Side-chain replacements in a minibinder against a Sulfuricurvum acetyltransferase

The target is UDP-4-amino-4,6-dideoxy-N-acetyl-beta-L-altrosamine N-acetyltransferase from Sulfuricurvum.

Target sequence: MRVQLLDFTTLDKEMLTTVLAWRNHSDIRHWMLSDDEISMQNHLQFVESLKNRADKRYFLVQREDAYIGVIDFTDITQNSAEIGIYSNPYMRGVGEALMHALIEYGFSTLGVKMLVATVFTDNERAKHLYEKFDFTETNRTFYKGREMIIMERSK

Starting binder sequence: SEAERLERFELALERIARMKKLVARMANNTTPEQDDDALDENLDDPAVQAAQERARRKREEAYAAGDPGFRASILRLAEQFGIPLDV

This is the structural model for those sequences.
């Protein structure tokens, strides 16, 4: 099933409120580098900032009538991009659809040669999802009692 | 081949740059949504792109020339971050 990518800069306030609620959901927030909640004011400032830069792209992903999650690309260069992904926490089984959309956009539309993910080693679900889509561990680092792995996928 | 060696070198430089950013985000307890990056540097600005291209060419020239100081500094950063680099 094909999906639509809705750029964060085109979302109305209701949709921006929805993605913020997902991002702040404890099941999502816990796995971010910062576990802090994002205020609506900071969220709106962040989305506005996306209009004037080429190194970050954030998309709400729509499959038919359902909004299934968010995919994002940061630190975009000509050769690579850092990726992020979080599902609608009230849906199950959407991770593969999000990953397919992310890989297609990154390699075909952004035209980068490599995608880079960082993941806490105890995030078994995300690690398994990345491995299923041919990401491989290339490095590790330690942060405040938690270990992160850096995973890469080449075009 | 020389082209393959240059490609591996450029990949190592990308990895070093990304590790620097990750370490900075960890130290500041921030995510990309919370970056306080200077918005003054518009990456679509041709002058910014030209400066970045000049810097890239200088690194490639130093690599090709085998500059010992440049090589030593890159190897030190690669070792610091655990990034394999065979120059």
């Amino acid at each position: 099933m094909r999906v639509q990518l809705l750029d964060f800069t085109t979302l109305d306030k209701e949709m921006l409120t929805t993605v913020l609620a997902w991002r702040n959901h404890s099941d999502i927030r816990h796995w971010m580098l910062s576990d802090d909640e994002i205020s609506m004011q900071n969220h709106l400032q962040f989305v506005e900032s996306l209009k004037n830069r080429a190194d970050k792209r954030y998309f709400l992903v729509q499959r038919e009538d359902a909004y299934i999650g968010v995919i994002d690309f940061t630190d975009i260069t000509q050769n690579s991009a850092e990726i992020g992904i979080y599902s609608n926490p009230y849906m199950r089984g959407v991770g593969e659809a999000l990953m397919h959309a992310l890989i297609e956009y990154g390699f075909s539309t952004l035209g980068v040669k490599m995608l880079v993910a960082t993941v806490f080693t105890d995030n078994e679900r995300a690690k398994h999802l990345y491995e299923k889509f041919d990401f491989t561990e290339t490095n590790r680092t330690f942060y405040k009692g938690r270990e992160m792995i850096i995973m890469e996928r080449s075009k | 081949s020389e082209a393959e060696r240059l490609e591996r070198f450029e990949l190592a430089l990308e990895r070093i740059a990304r590790m620097k950013k990750l370490v900075a985000r960890m130290a500041n307890n921030t995510t990309p949504e919370q970056d306080d990056d200077a918005l003054d540097e518009n990456l679509d600005d041709p002058a910014v792109q030209a400066a970045q291209e000049r810097a890239r060419r200088k690194r490639e020239e130093a690599y090709a020339a085998g500059d010992p100081g440049f090589r030593a500094s890159i190897l030190r950063l690669a070792e610091q971050f655990g990034i394999p680099l065979d120059v």

All structures and binding outcomes described here come from computation, and none from measurement.

What does Phe9Leu do to the starting design, where Phe9 lies in the binder's first helix and has no lasting contact with the target? The replacement is predicted to be neutral. Leucine makes no steady contact either, so the smaller side chain probably changes little for the target. The starting design remains the current lead.

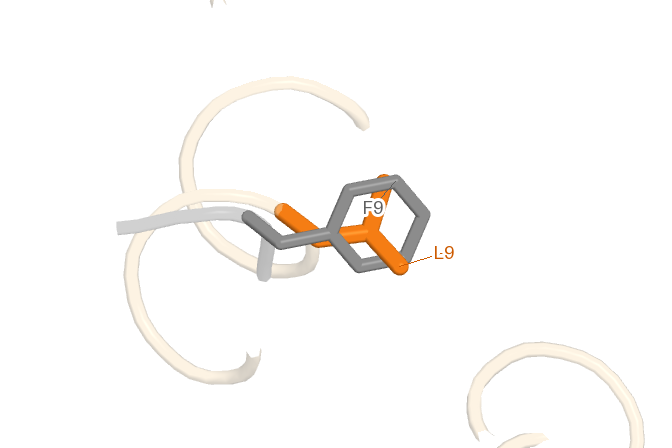
Phe9Leu, with no target residue near enough to draw; close-ups show the old side chain in gray, the new in orange and target residues in blue. In every panel, a dashed line is a polar contact in that particular model; the description keeps to bonds found in a majority of the models.

How does Arg18His fare, given that this first-helix arginine hydrogen-bonds to the backbone of target Asp75 and Ser80 and also rests against Ala81 and Val116? The prediction is neutral, and Arg18 stays. Histidine gives up the backbone bonds but still hydrogen-bonds to Ser80 and packs against Ala81, Glu82 and Val116. A compact polar ring apparently does enough of the arginine's job.

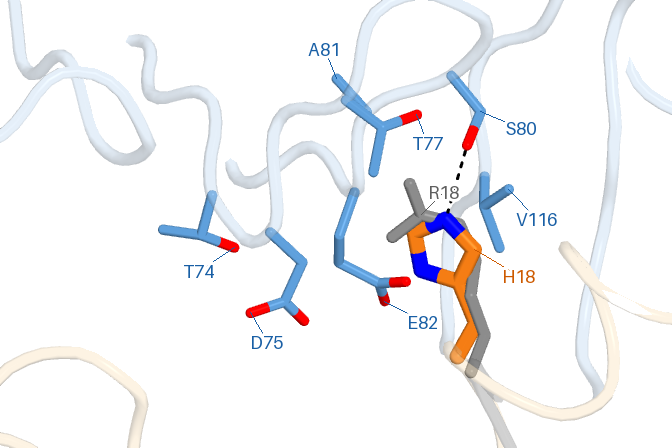
Arg18His among target Asp75, Ser80, Ala81, Glu82 and Val116.

What follows from Leu6Ile/Met19Arg/Arg59Met/Ser73Tyr, where only Met19, in the first helix, steadily touches the target, at Asn139 and Ile150? The predicted effect is positive, and this candidate becomes the current lead. Arg19 hydrogen-bonds to target Asn139 and the backbone of Arg140, while the other new residues make no steady contact. Elsewhere, binder Glu7, Glu10 and Arg15 gain contacts, and binder Asp35 loses both its salt bridge to target Lys56 and an unfavorable approach to Asp75. The arginine's bonds may help, but no single replacement can take the credit.

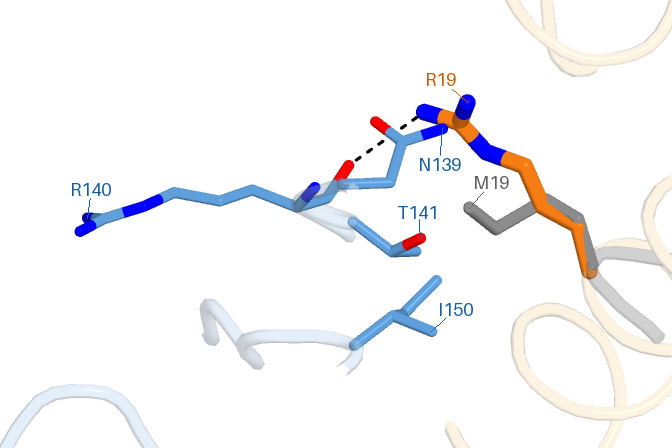
Met19Arg beside target Asn139, Arg140, Thr141 and Ile150.

Next comes Glu14His/Arg15Asn/Arg18Tyr/Thr31Leu. In the current lead, Glu14 hydrogen-bonds to target Thr77, Asn79 and Ser80, Arg15 forms a salt bridge with Glu152, Arg18 bonds to Asp75 and Ser80, and the loop residue Thr31 lies against Leu33 and Ser34. What is the result? This candidate is predicted to be strongly deleterious and is discarded. It cannot be placed on the target with confidence, so its contacts are unknown. Disrupting neighboring polar anchors together is a plausible cause, though their shares cannot be separated.

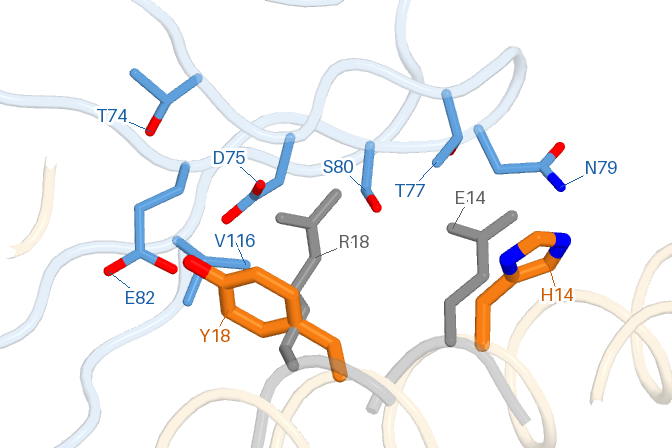
Arg18Tyr and Glu14His laid onto the earlier design's pose, near target Asp75, Thr77, Asn79 and Ser80.

Does Leu13Ala matter, when this first-helix leucine has no regular partner on the target? The predicted effect is negligible, and the current lead is unchanged. Alanine also stays clear of the target, and its liking for helices probably makes it an easy substitute.

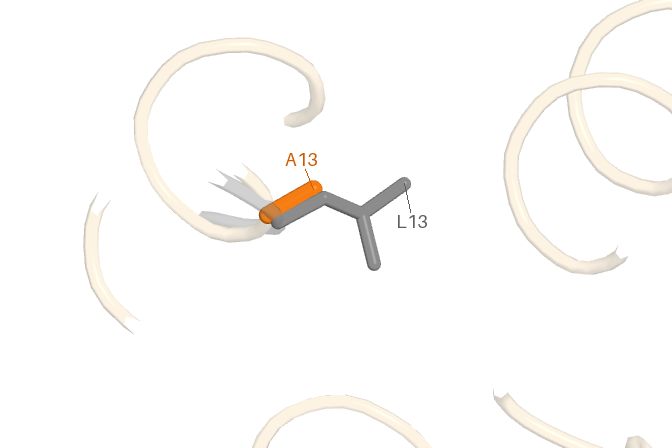
Leu13Ala, with no target residue close enough to appear.

What happens with Arg19Phe, at the arginine that hydrogen-bonds to target Asn139 and the Arg140 backbone? The outcome is predicted to be neutral, so Arg19 is retained. Phenylalanine packs against Asn139, Thr141 and Ile150, much as the original methionine did. This patch seems to accept either hydrogen bonding or nonpolar packing, which also cautions against attributing the earlier gain to arginine's bonds.

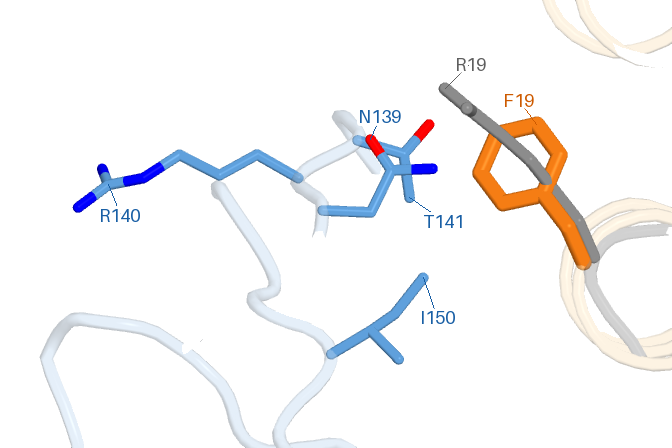
Arg19Phe next to target Asn139, Arg140, Thr141 and Ile150.

Glu7, early in the first helix, leans on target Lys113. What does Glu7Trp bring? It is predicted to be neutral and is not adopted. Tryptophan keeps the Lys113 contact and extends to Asn79. The position probably lies at the rim of the interface, where extra bulk fits but earns little.

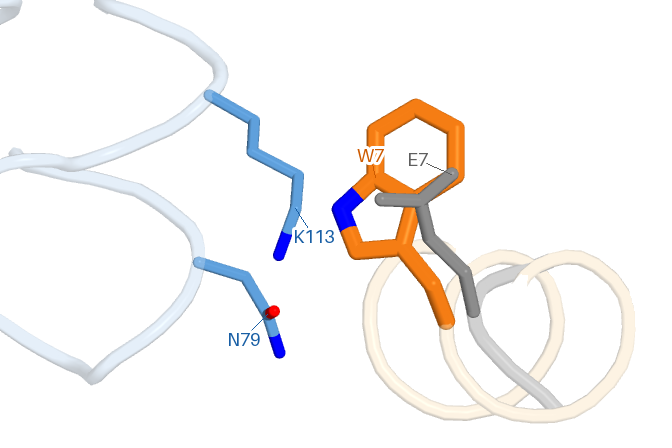
Glu7Trp with target Asn79 and Lys113.

How about Thr30Arg, at a binder loop position that only grazes target Leu33 and Ser34? No appreciable effect is predicted, and Thr30 stays. Arginine brushes the same residues just as lightly, suggesting that its charge finds no use here.

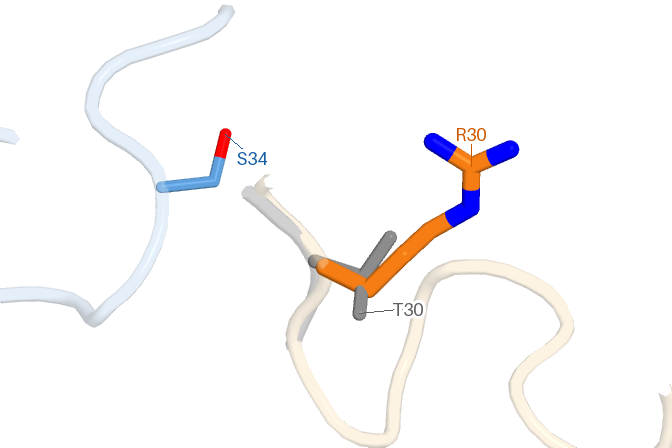
Thr30Arg near target Ser34.

In the same loop, Asn29 rests on target Ser34 and bonds to it through its own backbone. Where does Asn29Asp lead? The predicted result is neutral, leaving the current lead in place. Aspartate keeps the backbone bond and adds a hydrogen bond to target Tyr143 and a salt bridge to Lys144. However, binder Lys21 loses its salt bridge to target Asp75, and binder Leu22 loses some packing, so gains and losses may cancel.

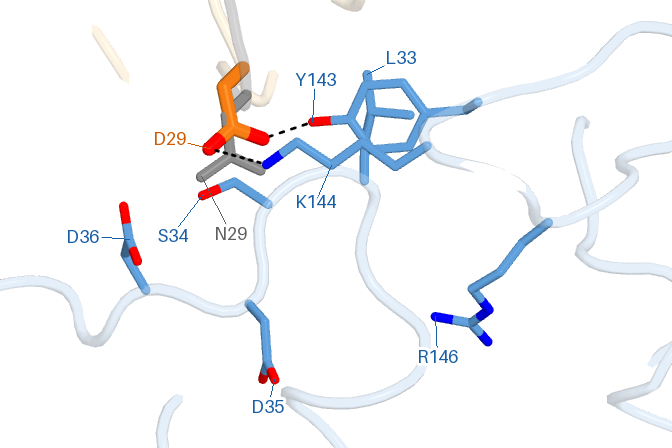
Asn29Asp with target Ser34, Tyr143, Lys144 and Arg146.

What is the effect of Glu10Ser, where the first-helix glutamate hydrogen-bonds to target Asn79? This replacement is predicted to be neutral, and Glu10 remains. The short serine scarcely reaches Asn79. The lost bond therefore seems to be worth little, as is common when water competes for both partners.

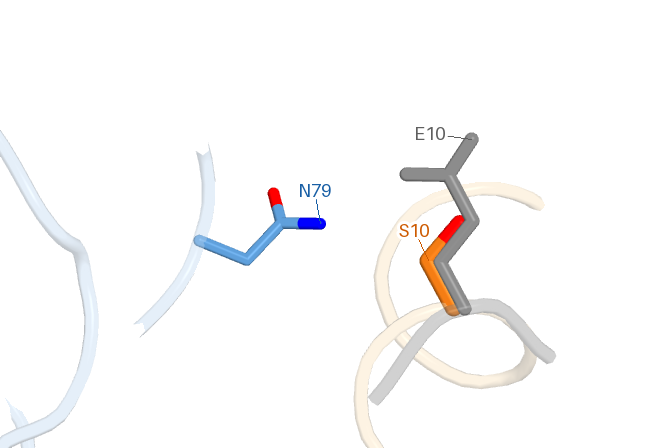
Glu10Ser beside target Asn79.

Leu22, in the binder's first helix, nestles against target Leu33, Thr118, Thr141 and Ile150. How does Leu22Ile compare? The predicted effect is strongly negative, and leucine is kept. The binder shifts on the target: isoleucine retains Thr118 and Ile150 but meets Glu82 in place of Leu33 and Thr141, and binder Glu10 and Glu14 lose their hydrogen bonds to target Asn79. Isoleucine is the same size as leucine but branches closer to the backbone, so this site probably selects for shape as well as hydrophobicity.

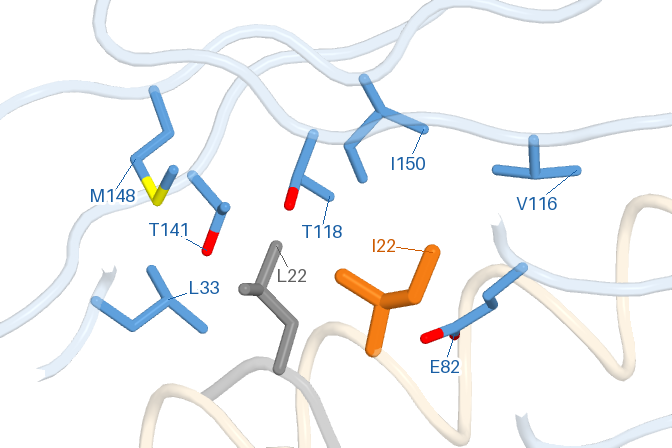
Leu22Ile among target Leu33, Glu82, Thr118, Thr141 and Ile150.

What comes of Pro32Val, at a loop proline that touches target Thr74 and makes a backbone hydrogen bond to Lys56? The prediction is neutral, so Pro32 is retained. Valine packs against Phe46, Lys56 and Thr74, without the backbone bond. Added packing may make up for that loss, and proline's rigidity appears dispensable.

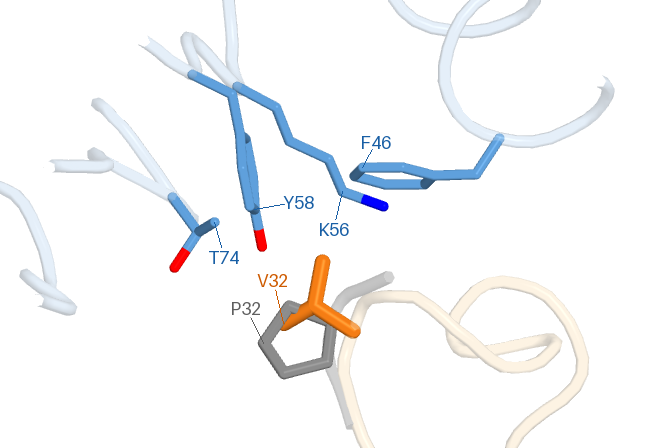
Pro32Val with target Phe46, Lys56, Tyr58 and Thr74.

Consider Leu11Phe/Arg15Glu/Arg18Leu/Leu22Pro, all along one face of the first helix. Leu11 covers target Asn79 and Met114, Arg15 pairs with Glu152, Arg18 bonds to Asp75 and Ser80, and Leu22 sits against Thr118, Ile150 and their neighbors. How does this candidate do? It is predicted to be severely deleterious and is dropped, with no reliable bound arrangement emerging. Glu15 would face a like charge, Leu18 has no side-chain hydrogen-bonding groups, and Pro22 could distort the helix. Any of these might contribute, but none is tested alone.

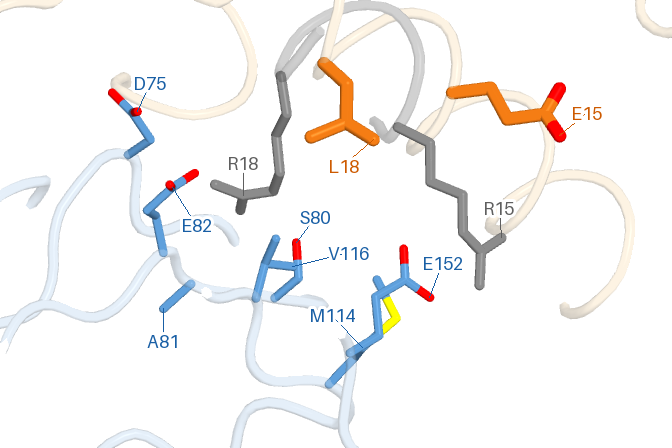
Arg18Leu and Arg15Glu laid onto the earlier design's pose, near target Asp75, Ser80, Met114 and Glu152.

What about Glu10Ala/Glu14Met/Thr31Asn/Gln34Leu? Glu10 bonds to target Asn79, Glu14 bonds to Thr77, Asn79 and Ser80, Thr31 rests on Leu33 and Ser34, and the loop residue Gln34 only skims Ser34 and Lys56. A large negative effect is predicted, and the current lead stands. The candidate finds no trustworthy placement. Since serine is tolerated at position 10, the loss of Glu14's hydrogen bonds is a likelier cause than Ala10, although the loop replacements could matter too.

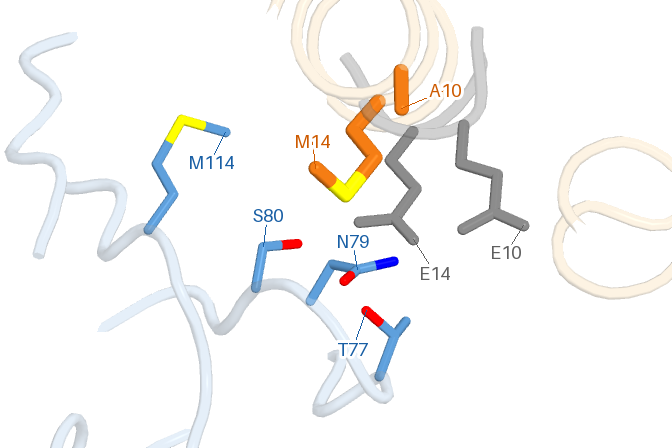
Glu14Met and Glu10Ala near target Thr77, Asn79, Ser80 and Met114.

What does Glu10Met do by itself, again at the glutamate that hydrogen-bonds to target Asn79? It is predicted to be strongly beneficial, and the candidate becomes the current lead. Methionine packs against Asn79. Elsewhere, binder Glu14 gains a bond to the target's Ser80 backbone, Asn29 bonds to target Arg146, and binder Asp35 regains its salt bridge with target Lys56, while Arg18, Leu22 and Val23 lose some packing. Serine also removes the charge but brings no gain, so the likely advantage is a long nonpolar side chain that can lie against the target's loop. The local contact alone hardly explains an effect this large.

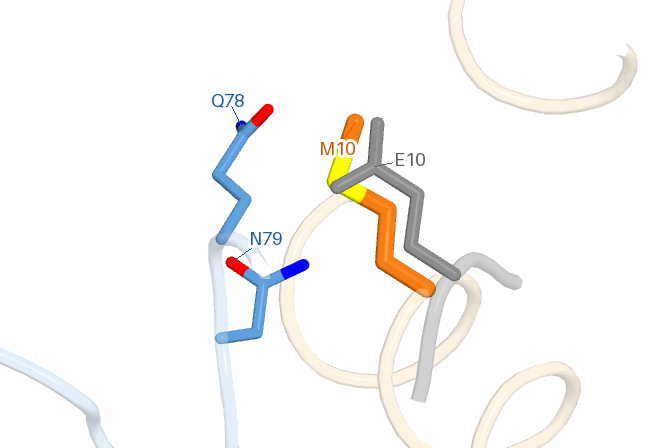
Glu10Met beside target Gln78 and Asn79.

This candidate is the best overall and carries Leu6Ile/Glu10Met/Met19Arg/Arg59Met/Ser73Tyr. It is predicted to bind far better than the starting design, with a confidently modelled interface.

Final binder sequence: SEAERIERFMLALERIARRKKLVARMANNTTPEQDDDALDENLDDPAVQAAQERARRKMEEAYAAGDPGFRAYILRLAEQFGIPLDV

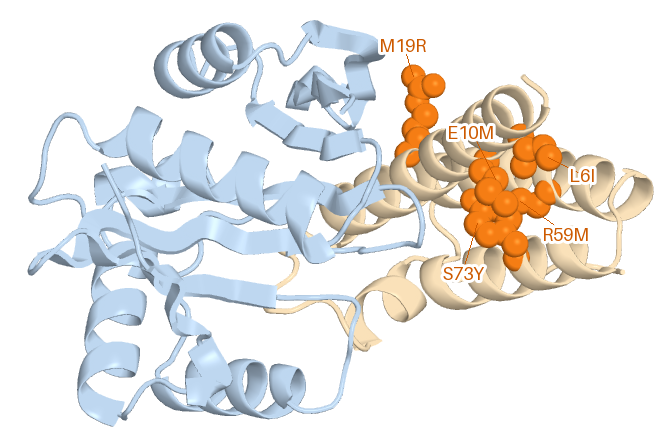
The whole final complex, with the target in pale blue, the binder in pale orange and side chains that differ from the start as orange spheres.

The predictions favor a binder whose first helix carries the interface. The clearest preferences are methionine at position 10, against target Asn79, and leucine at 22, against Thr118, Thr141 and Ile150. Between them, the best design keeps Leu11 on target Met114, Glu14 bonded to Thr77, Asn79 and Ser80, and Arg15 paired with Glu152, though these positions are only tested in combination. Position 18 accepts arginine or histidine, both able to bond to target Ser80, and position 19 accepts arginine or phenylalanine.

Further along, the modelled complex has binder Lys21 and Arg25 facing target Asp75, Met26 on Leu33 and Tyr143, and the loop's Glu33, Asp35 and Asp36 meeting target Arg23, Arg53 and Lys56; none of these is varied. The single replacements tried at binder positions 7, 9, 13, 29, 30 and 32 change little. The predictions argue against isoleucine at 22, and against combinations that strip the polar anchors at 14, 15 and 18 while altering other contact positions.